# Interface swaps in a nanobody designed against a Rhodobacterales DUF6314 family protein

Target, the DUF6314 family protein: MEMSPGAGPRLPQALLDFAGTWKFSRKIHDRLSHQVISVDGTARLEPDAEGLGYSEESVMHLADHAPMHGTRRYLWRHDGAEVAVYFADGAPFHRFALGQATPEAAHWCDPDSYAVTYDFADWPVWRTTWTVTGPRKDYLMETLLARAG

Starting nanobody: QVQLVETGGGLVQTGGSLRLSCKASGRTSSLKNMGWFRQAPGKERDFVAKIMWAFNLLTYADSVKGRFTISRDNASNMVYLLMNNLKPEDTAVYYCAASKSMLAFYGTDEGGFYWGQGTQVTVSS

Co-folded model of the target and the binder:
């Protein structure tokens, strides 16, 4: 067997590479008020009729308060060399490129700007970094994901 | 100044469904959370469900999880509460609530919440 030419980090090449169950940790920073929520949970990317359904269940850890449970849902669809992400009601959210280590995307939700960087450099460990900026908002949300099990 | 207006309350039989709506108007760009509380006669106001606006993070009280669904319309500052499989213990005045605080939680309303006037939901046996 010939030596592999400098095997780099694996990268997701297709929507179905995301399928399965992911454990995650997350921090949500409100940089205007300096408030932080620590979050951990499970994300599931499961086949549906048109791609993958994204669902997460999470626990939010808040100082001096009982933990709170949260959920989020999106739809992930393969579209050429990209993953198209939609809100649960089918409205478009953002798209990111496959085959890149750190693809970026944006979404405008007047008056706020959303930006995300995906980081697949240590795939199948991956990270998302969202920023939300606007006249009265300045959030940073960082999530680290690894396969469950 | 934010104004919240609820609609959709009423009388329904056990096992039935209702959908509540809440429209936020005024200076809504500073809102970080919107959701629902309820208060039965002689009881404290209880958290029901909320959305963290920026990330669509949904939170439910244990007593309604799996039966109630909170959702939003991004274009219109509308928040909805779809209530399925209603039980007599769900009878209460339901209040829409909104907050400029990321850390707003049920039971922590020190100047952090705007409130609607409430809408009555009555679930008959």
């Amino acid at each position: 067997m010939e030596m592999s030419p400098g095997a780099g980090p694996r990268l997701p090449q297709a929507l179905l590479d995301f399928a399965g169950t992911w454990k995650f940790s997350r921090k949500i920073h409100d940089r205007l008020s300096h408030q932080v929520i620590s979050v951990d949970g499970t994300a599931r990317l499961e086949p549906d009729a048109e791609g993958l359904g994204y669902s997460e269940e999470s626990v939010m850890h808040l100082a001096d308060h009982a933990p709170m449970h949260g959920t989020r849902r999106y739809l992930w669809r393969h579209d050429g060399a990209e993953v198209a992400v939609y809100f649960a009601d089918g409205a478009p959210f953002h798209r990111f490129a496959l085959g890149q280590a750190t693809p970026e995307a944006a979404h405008w939700c007047d008056p706020d700007s959303y930006a995300v960087t995906y980081d697949f450099a240590d795939w199948p460990v991956w990270r998302t970094t969202w920023t939300v900026t606007g006249p009265r908002k300045d959030y940073l949300m960082e999530t680290l994901l690894a396969r469950a099990g | 100044q934010v104004q919240l207006v609820e609609t959709g309350g009423g009388l329904v039989q056990t096992g039935g469904s209702l959908r509540l709506s809440c429209k936020a108007s005024g200076r809504t760009s500073s809102l970080k959370n919107m959701g629902w509380f309820r208060q039965a006669p002689g009881k404290e106001r209880d958290f029901v469900a909320k959305i963290m606006w920026a990330f669509n993070l949904l939170t439910y009280a244990d007593s309604v999880k799996g039966r109630f669904t909170i959702s939003r319309d991004n274009a219109s500052n509308m928040v909805y509460l779809l209530m399925n499989n209603l039980k007599p213990e769900d009878t209460a005045v339901y209040y829409c609530a909104a907050s400029k605080s990321m850390l707003a939680f049920y039971g922590t309303d020190e100047g952090g919440f705007y409130w609607g006037q409430g809408t009555q939901v009555t679930v008959s046996s």

The site spans target strands and adjoining loops. In CDR2, binder F55 lies against target I28, W130, V132, Y139 and M141, while binder L58 pairs backbones with target T71. CDR3 covers target I37, L62 and M68, and CDR1 meets target D30, R136 and K137.

All structures and effects here are model-based predictions, untested by experiment. Numbering is sequential along each chain and follows no antibody scheme. Swaps are always in the binder, and each round is compared with the parent, the best design so far.

## Round 1: M102K and Y106A

The M102K/Y106A variant is likely to bind far less avidly than the parent. Binder M102 rests on target residues including I37 and Y139, and binder Y106 on target M68. The variant cannot be placed reliably, so lost CDR3 packing is only a possible cause. The parent stays.

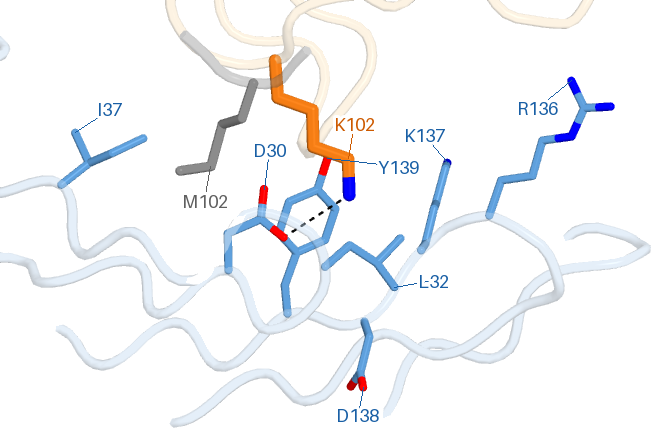
M102K near target D30, I37 and Y139, with the old side chain gray, the new one orange and target residues blue. Dashes in these pictures mark polar contacts in a single prediction; some don't hold up in repeat predictions, and the text doesn't count them.

## Round 2: A54L and T59R

Relative to the parent, A54L/T59R is predicted to bind far worse and is discarded. The binder's A54 backbone hydrogen-bonds to target Y114, while binder T59 touches target M68 and bonds to the target H69 backbone. Either larger side chain might crowd CDR2, but no dependable structure shows this.

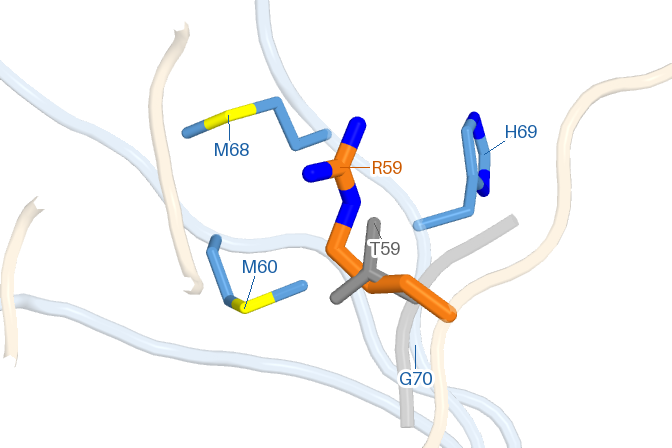
T59R beside target M60, M68, H69 and G70.

## Round 3: W53L and M102K

W53L with M102K is predicted to be strongly unfavorable for binding. Binder W53 only grazes target Y114, though its ring might support the loop, and M102K puts a charge where methionine packs. The variant's placement is uncertain, and both swaps are dropped with their effects unresolved.

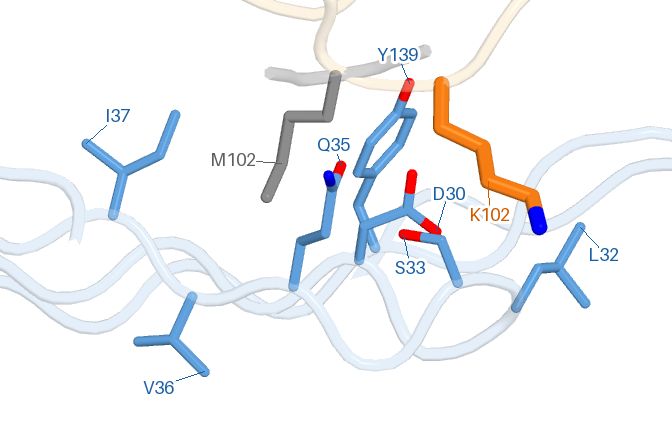
M102K near target D30, Q35, V36, I37 and Y139.

## Round 4: K32A and A54I

In the model, K32A with A54I appears to boost binding. K32A gives up a salt bridge to target D30 and packing on target Y139. A54I trades a backbone hydrogen bond for packing against target H107, C109 and Y114.

The nanobody shifts, losing further CDR1 contacts while bringing its F55 onto target F93 and Y114 and its N56 onto target F87. Better hydrophobic burial plausibly outweighs the losses, although neither swap is isolated. Both carry forward.

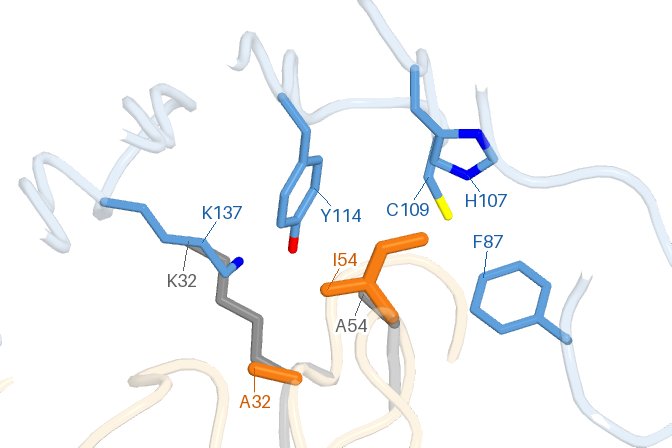
A54I and K32A with target F87, H107, C109, Y114 and K137, the old binder superposed on the new pose.

## Round 5: L57E and F105L

For the binder carrying L57E and F105L, predicted association is favored over the parent. Binder L57 lies along target G70, T71 and R72; glutamate forms a salt bridge with that arginine, despite the like charge of target E56 nearby. F105L reduces broad hydrophobic packing to light contact with target L62 and M68. The new ion pair may explain the gain, and both swaps enter the parent.

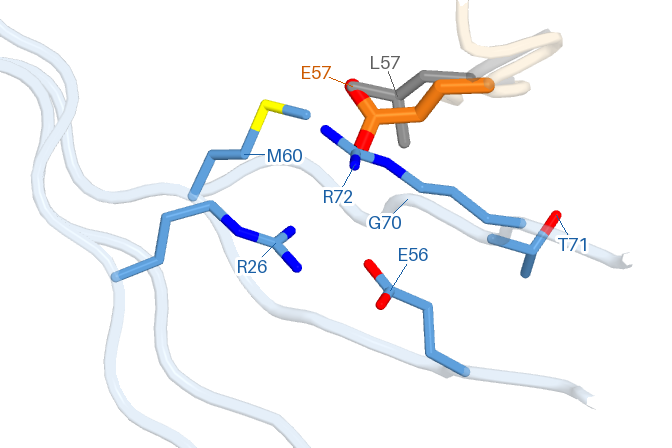
L57E among target R26, E56, T71 and R72.

## Round 6: S30N and L105G

The S30N/L105G variant is expected to bind about as well as the parent, which stays. S30N loosens contact with target P111, and L105G leaves only a faint touch on target M68. Neither original side chain seems to contribute much.

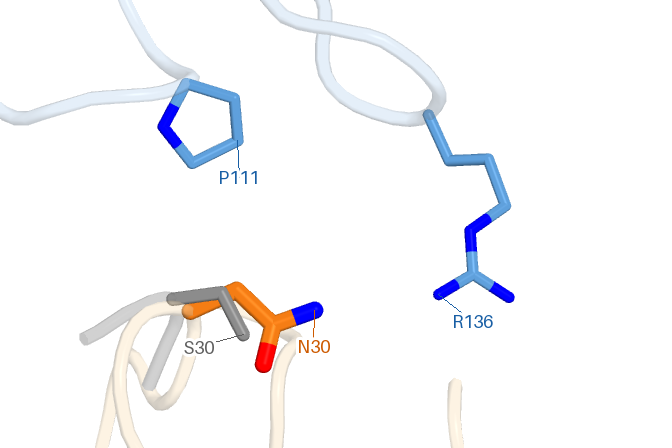
S30N beside target P111 and R136.

## Round 7: S30N and T59K

Relative to the parent, S30N/T59K is predicted to bind far worse and is dropped. Binder S30 meets target P111, and binder T59 nestles against target M60 and M68; the variant has no reliable pose. Because S30N is tolerated in round 6, suspicion falls on T59K. As with T59R, a long cation may fit poorly against these methionines.

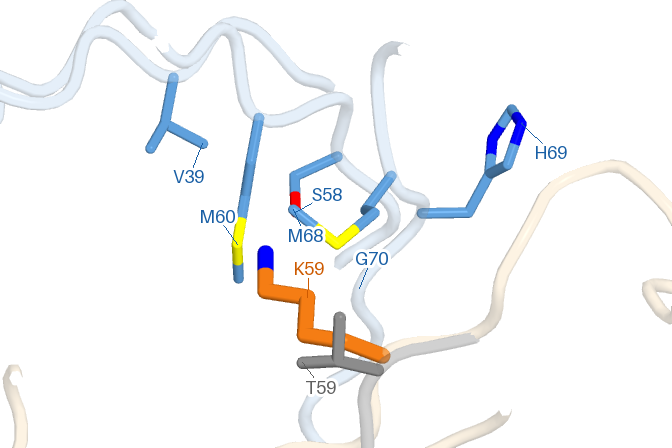
T59K near target M60, M68 and H69, the variant superposed on the earlier design's pose.

## Round 8: L58M and G111Y

L58M with G111Y is computed to be neutral for binding. Binder residue 58 keeps its backbone hydrogen bond with target T71, an interaction that does not require leucine. Binder residue 111 makes no lasting contact in either form. Neither swap is kept.

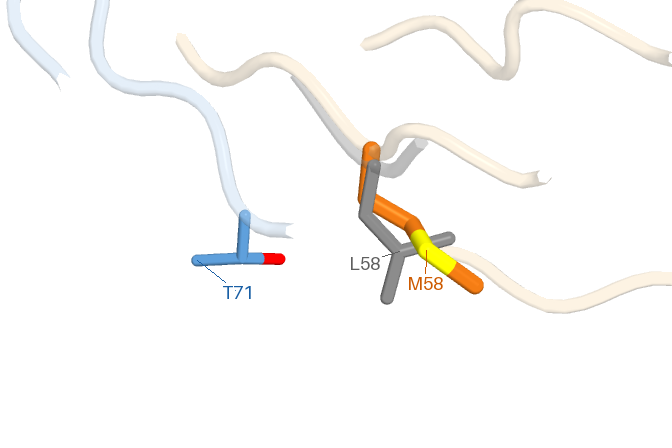
L58M beside target T71.

## Round 9: N56W and E57W

In the model, N56W with E57W appears to compromise binding severely. N56W keeps contact with target F87 and reaches target D89. E57W spreads over target I28, V39, M60 and neighbors but forfeits the salt bridge to target R72, and CDR3 contacts with target Y139 are lost. Added bulk seems a poor substitute for these interactions, and the parent stays.

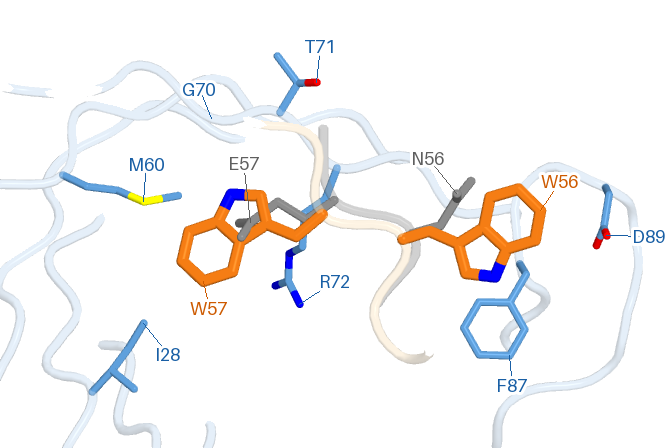
E57W and N56W with target I28, M60, R72, F87 and D89.

## Round 10: M52D and K100E

For the binder carrying M52D and K100E, predicted association is on par with the parent. M52D removes a marginal contact with target R72. K100E reverses a charge but preserves the backbone hydrogen bond to target K137, which may explain the tolerance. Neither is adopted.

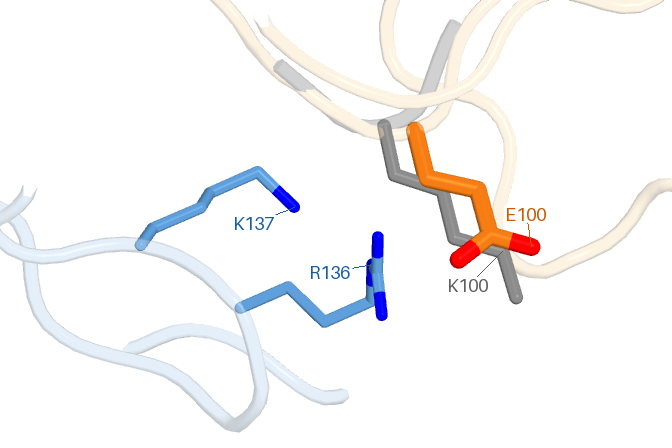
K100E beside target R136 and K137.

## Round 11: S30A and S101G

The S30A/S101G variant is expected to bind about as well as the parent and is set aside. Binder A30 sits against target P111 as serine does. S101G removes a hydrogen bond to target Y139, suggesting that this bond is dispensable.

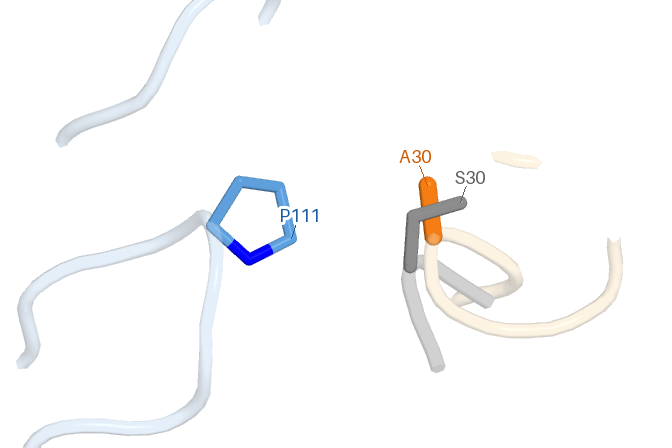
S30A beside target P111.

## Round 12: N56R and M102K

Relative to the parent, N56R/M102K is predicted to bind better. N56R retains packing against target F87 and adds a salt bridge to target D89, a pairing suited to arginine's long stem and charged tip. M102K abandons contacts with target V132 and Y139, so the arginine is the likelier source of the gain. Both carry forward. M102K is thus tolerable here, and the losses in rounds 1 and 3 may reflect its partner swaps or the earlier pose.

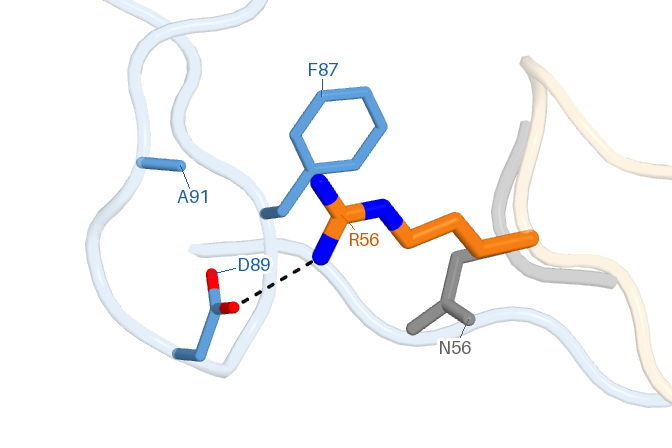
N56R with target F87, D89 and A91.

## Round 13: L103V and T108D

L103V with T108D is predicted to be neutral for binding. L103V exchanges target D30 for target I28 while staying on target Y139, apparently an even trade. Binder residue 108 has no stable contact before or after. The parent stays.

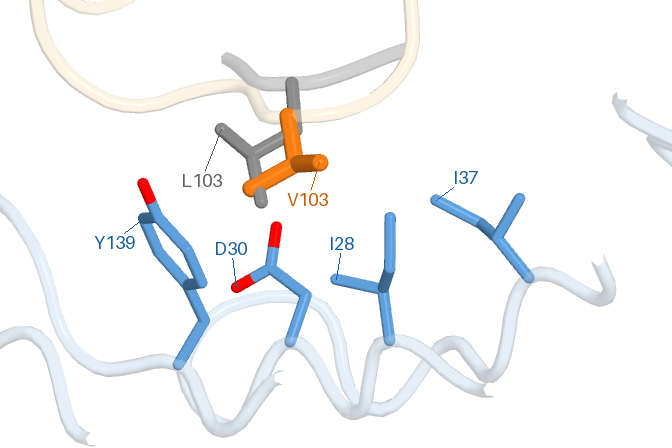
L103V among target I28, D30, I37 and Y139.

## Round 14: K100E and L103V

In the model, K100E with L103V appears to be neutral. K100E keeps its backbone bond and gains a salt bridge to target R136, while L103V adds target I28 to its contacts. These gains do not explain the flat result, and neither swap is retained.

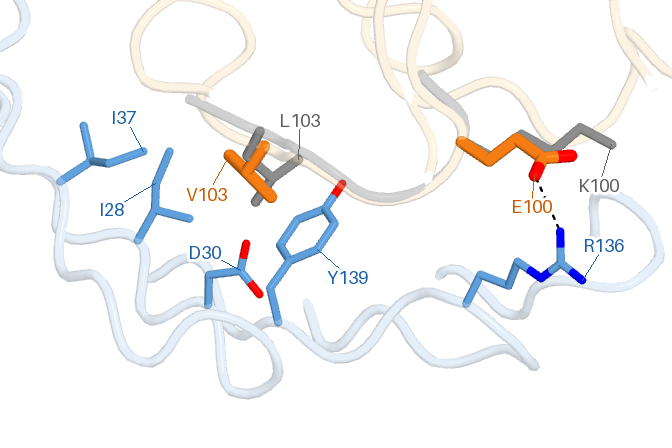
L103V and K100E with target I28, D30, R136 and Y139.

## Round 15: L58M and G107E

For the binder carrying L58M and G107E, computed association matches that of the parent, which stays. Backbone pairing with target T71 again survives, and G107E loses only a glancing contact with target H65.

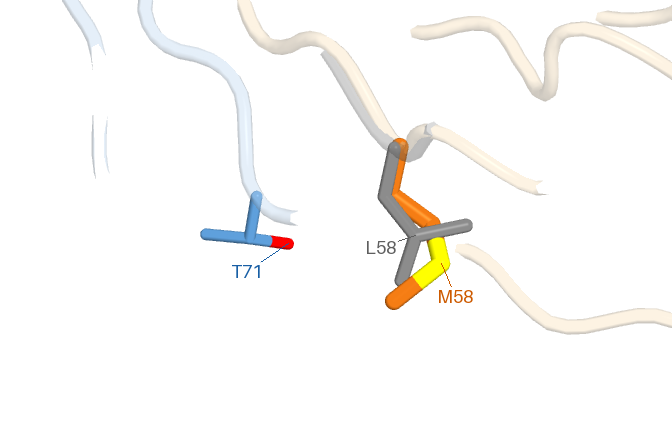
L58M next to target T71.

## Round 16: F55Y and L58W

The F55Y/L58W variant is expected to bind less avidly than the parent and is discarded. F55Y keeps the ring against target F93, Y114, W130 and M141 and adds a hydrogen bond to target Y139. L58W preserves the pairing with target T71. Burying a hydroxyl may cost more than its bond returns, or tryptophan may be too bulky; the contacts do not decide.

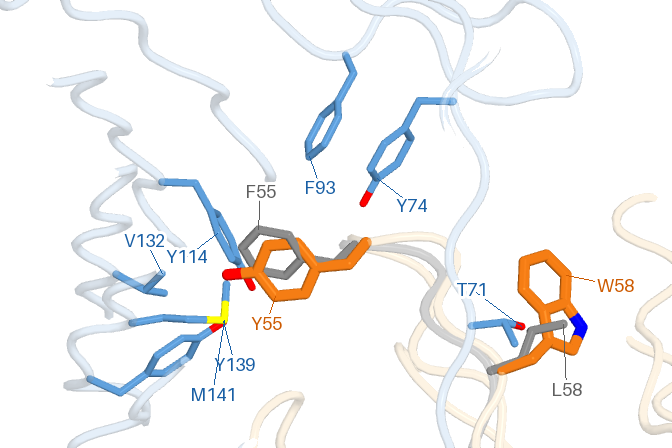
F55Y and L58W with target T71, F93, Y114, Y139 and M141.

## Round 17: S101R and G107N

Relative to the parent, S101R/G107N is predicted to bind about the same. Binder residue 101 stays against target R136, and G107N loses a slight touch on target H65. Hydrogen bonds appear elsewhere, to target D89, D112 and K137, without evident benefit. The parent stays.

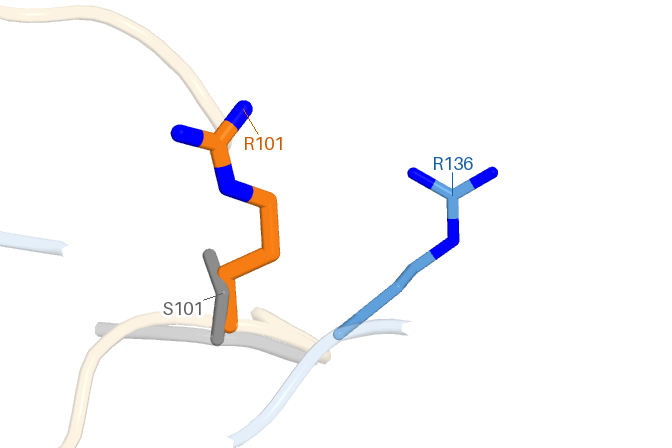
S101R beside target R136.

## Round 18: I54L and A104K

I54L with A104K is computed to be neutral for binding and is not adopted. Although the pose shifts, leucine covers target C109 and Y114 as isoleucine does, and A104K loses only a marginal contact with target I37. Tolerance of leucine here adds to the suspicion on T59R in round 2.

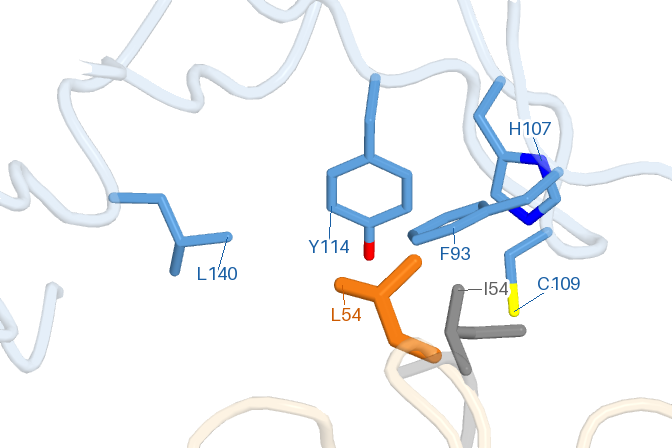
I54L among target F93, H107, C109 and Y114.

## The final design and what the target favors

The best design is the round 12 variant, which carries K32A, A54I, N56R, L57E, M102K and F105L and is predicted to bind far better than the start.

Final nanobody: QVQLVETGGGLVQTGGSLRLSCKASGRTSSLANMGWFRQAPGKERDFVAKIMWIFRELTYADSVKGRFTISRDNASNMVYLLMNNLKPEDTAVYYCAASKSKLALYGTDEGGFYWGQGTQVTVSS

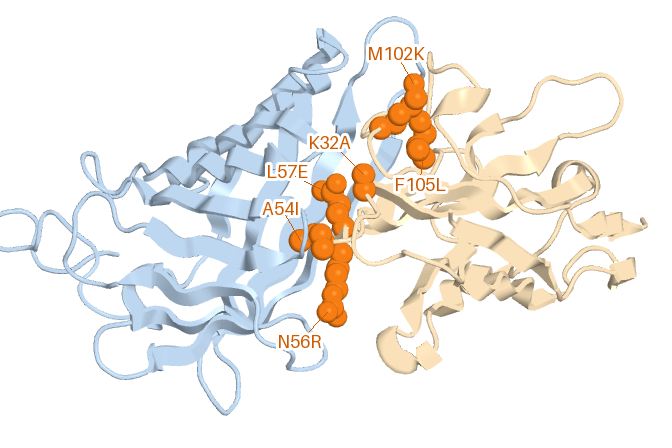
The final complex, with the target pale blue, the binder pale orange and side chains that differ from the start as orange spheres.

The predictions favor an interface carried by CDR2, although paired swaps make individual contributions a matter of inference. Binder position 54 suits a branched hydrophobic side chain against target C109 and Y114, and position 55 a phenylalanine among target F93, Y114, W130 and M141. Complementary charges lie beside this core: binder R56 pairs with target D89, and binder E57 with target R72 and, in the final model, R26. Binder position 58 pairs backbones with target T71 as either leucine or methionine, and the small binder T59 rests on target M68.

Binder positions 30, 100, 101 and 105 accept varied side chains, and position 103 takes leucine or valine against target Y139. Extra polar contacts at this periphery bring no predicted gain. The predictions argue against long cations at binder position 59, paired tryptophans at 56 and 57, and F55Y combined with L58W. Binder W53 and Y106 are best retained as a precaution, since each is replaced only alongside M102K, in variants predicted to bind far worse.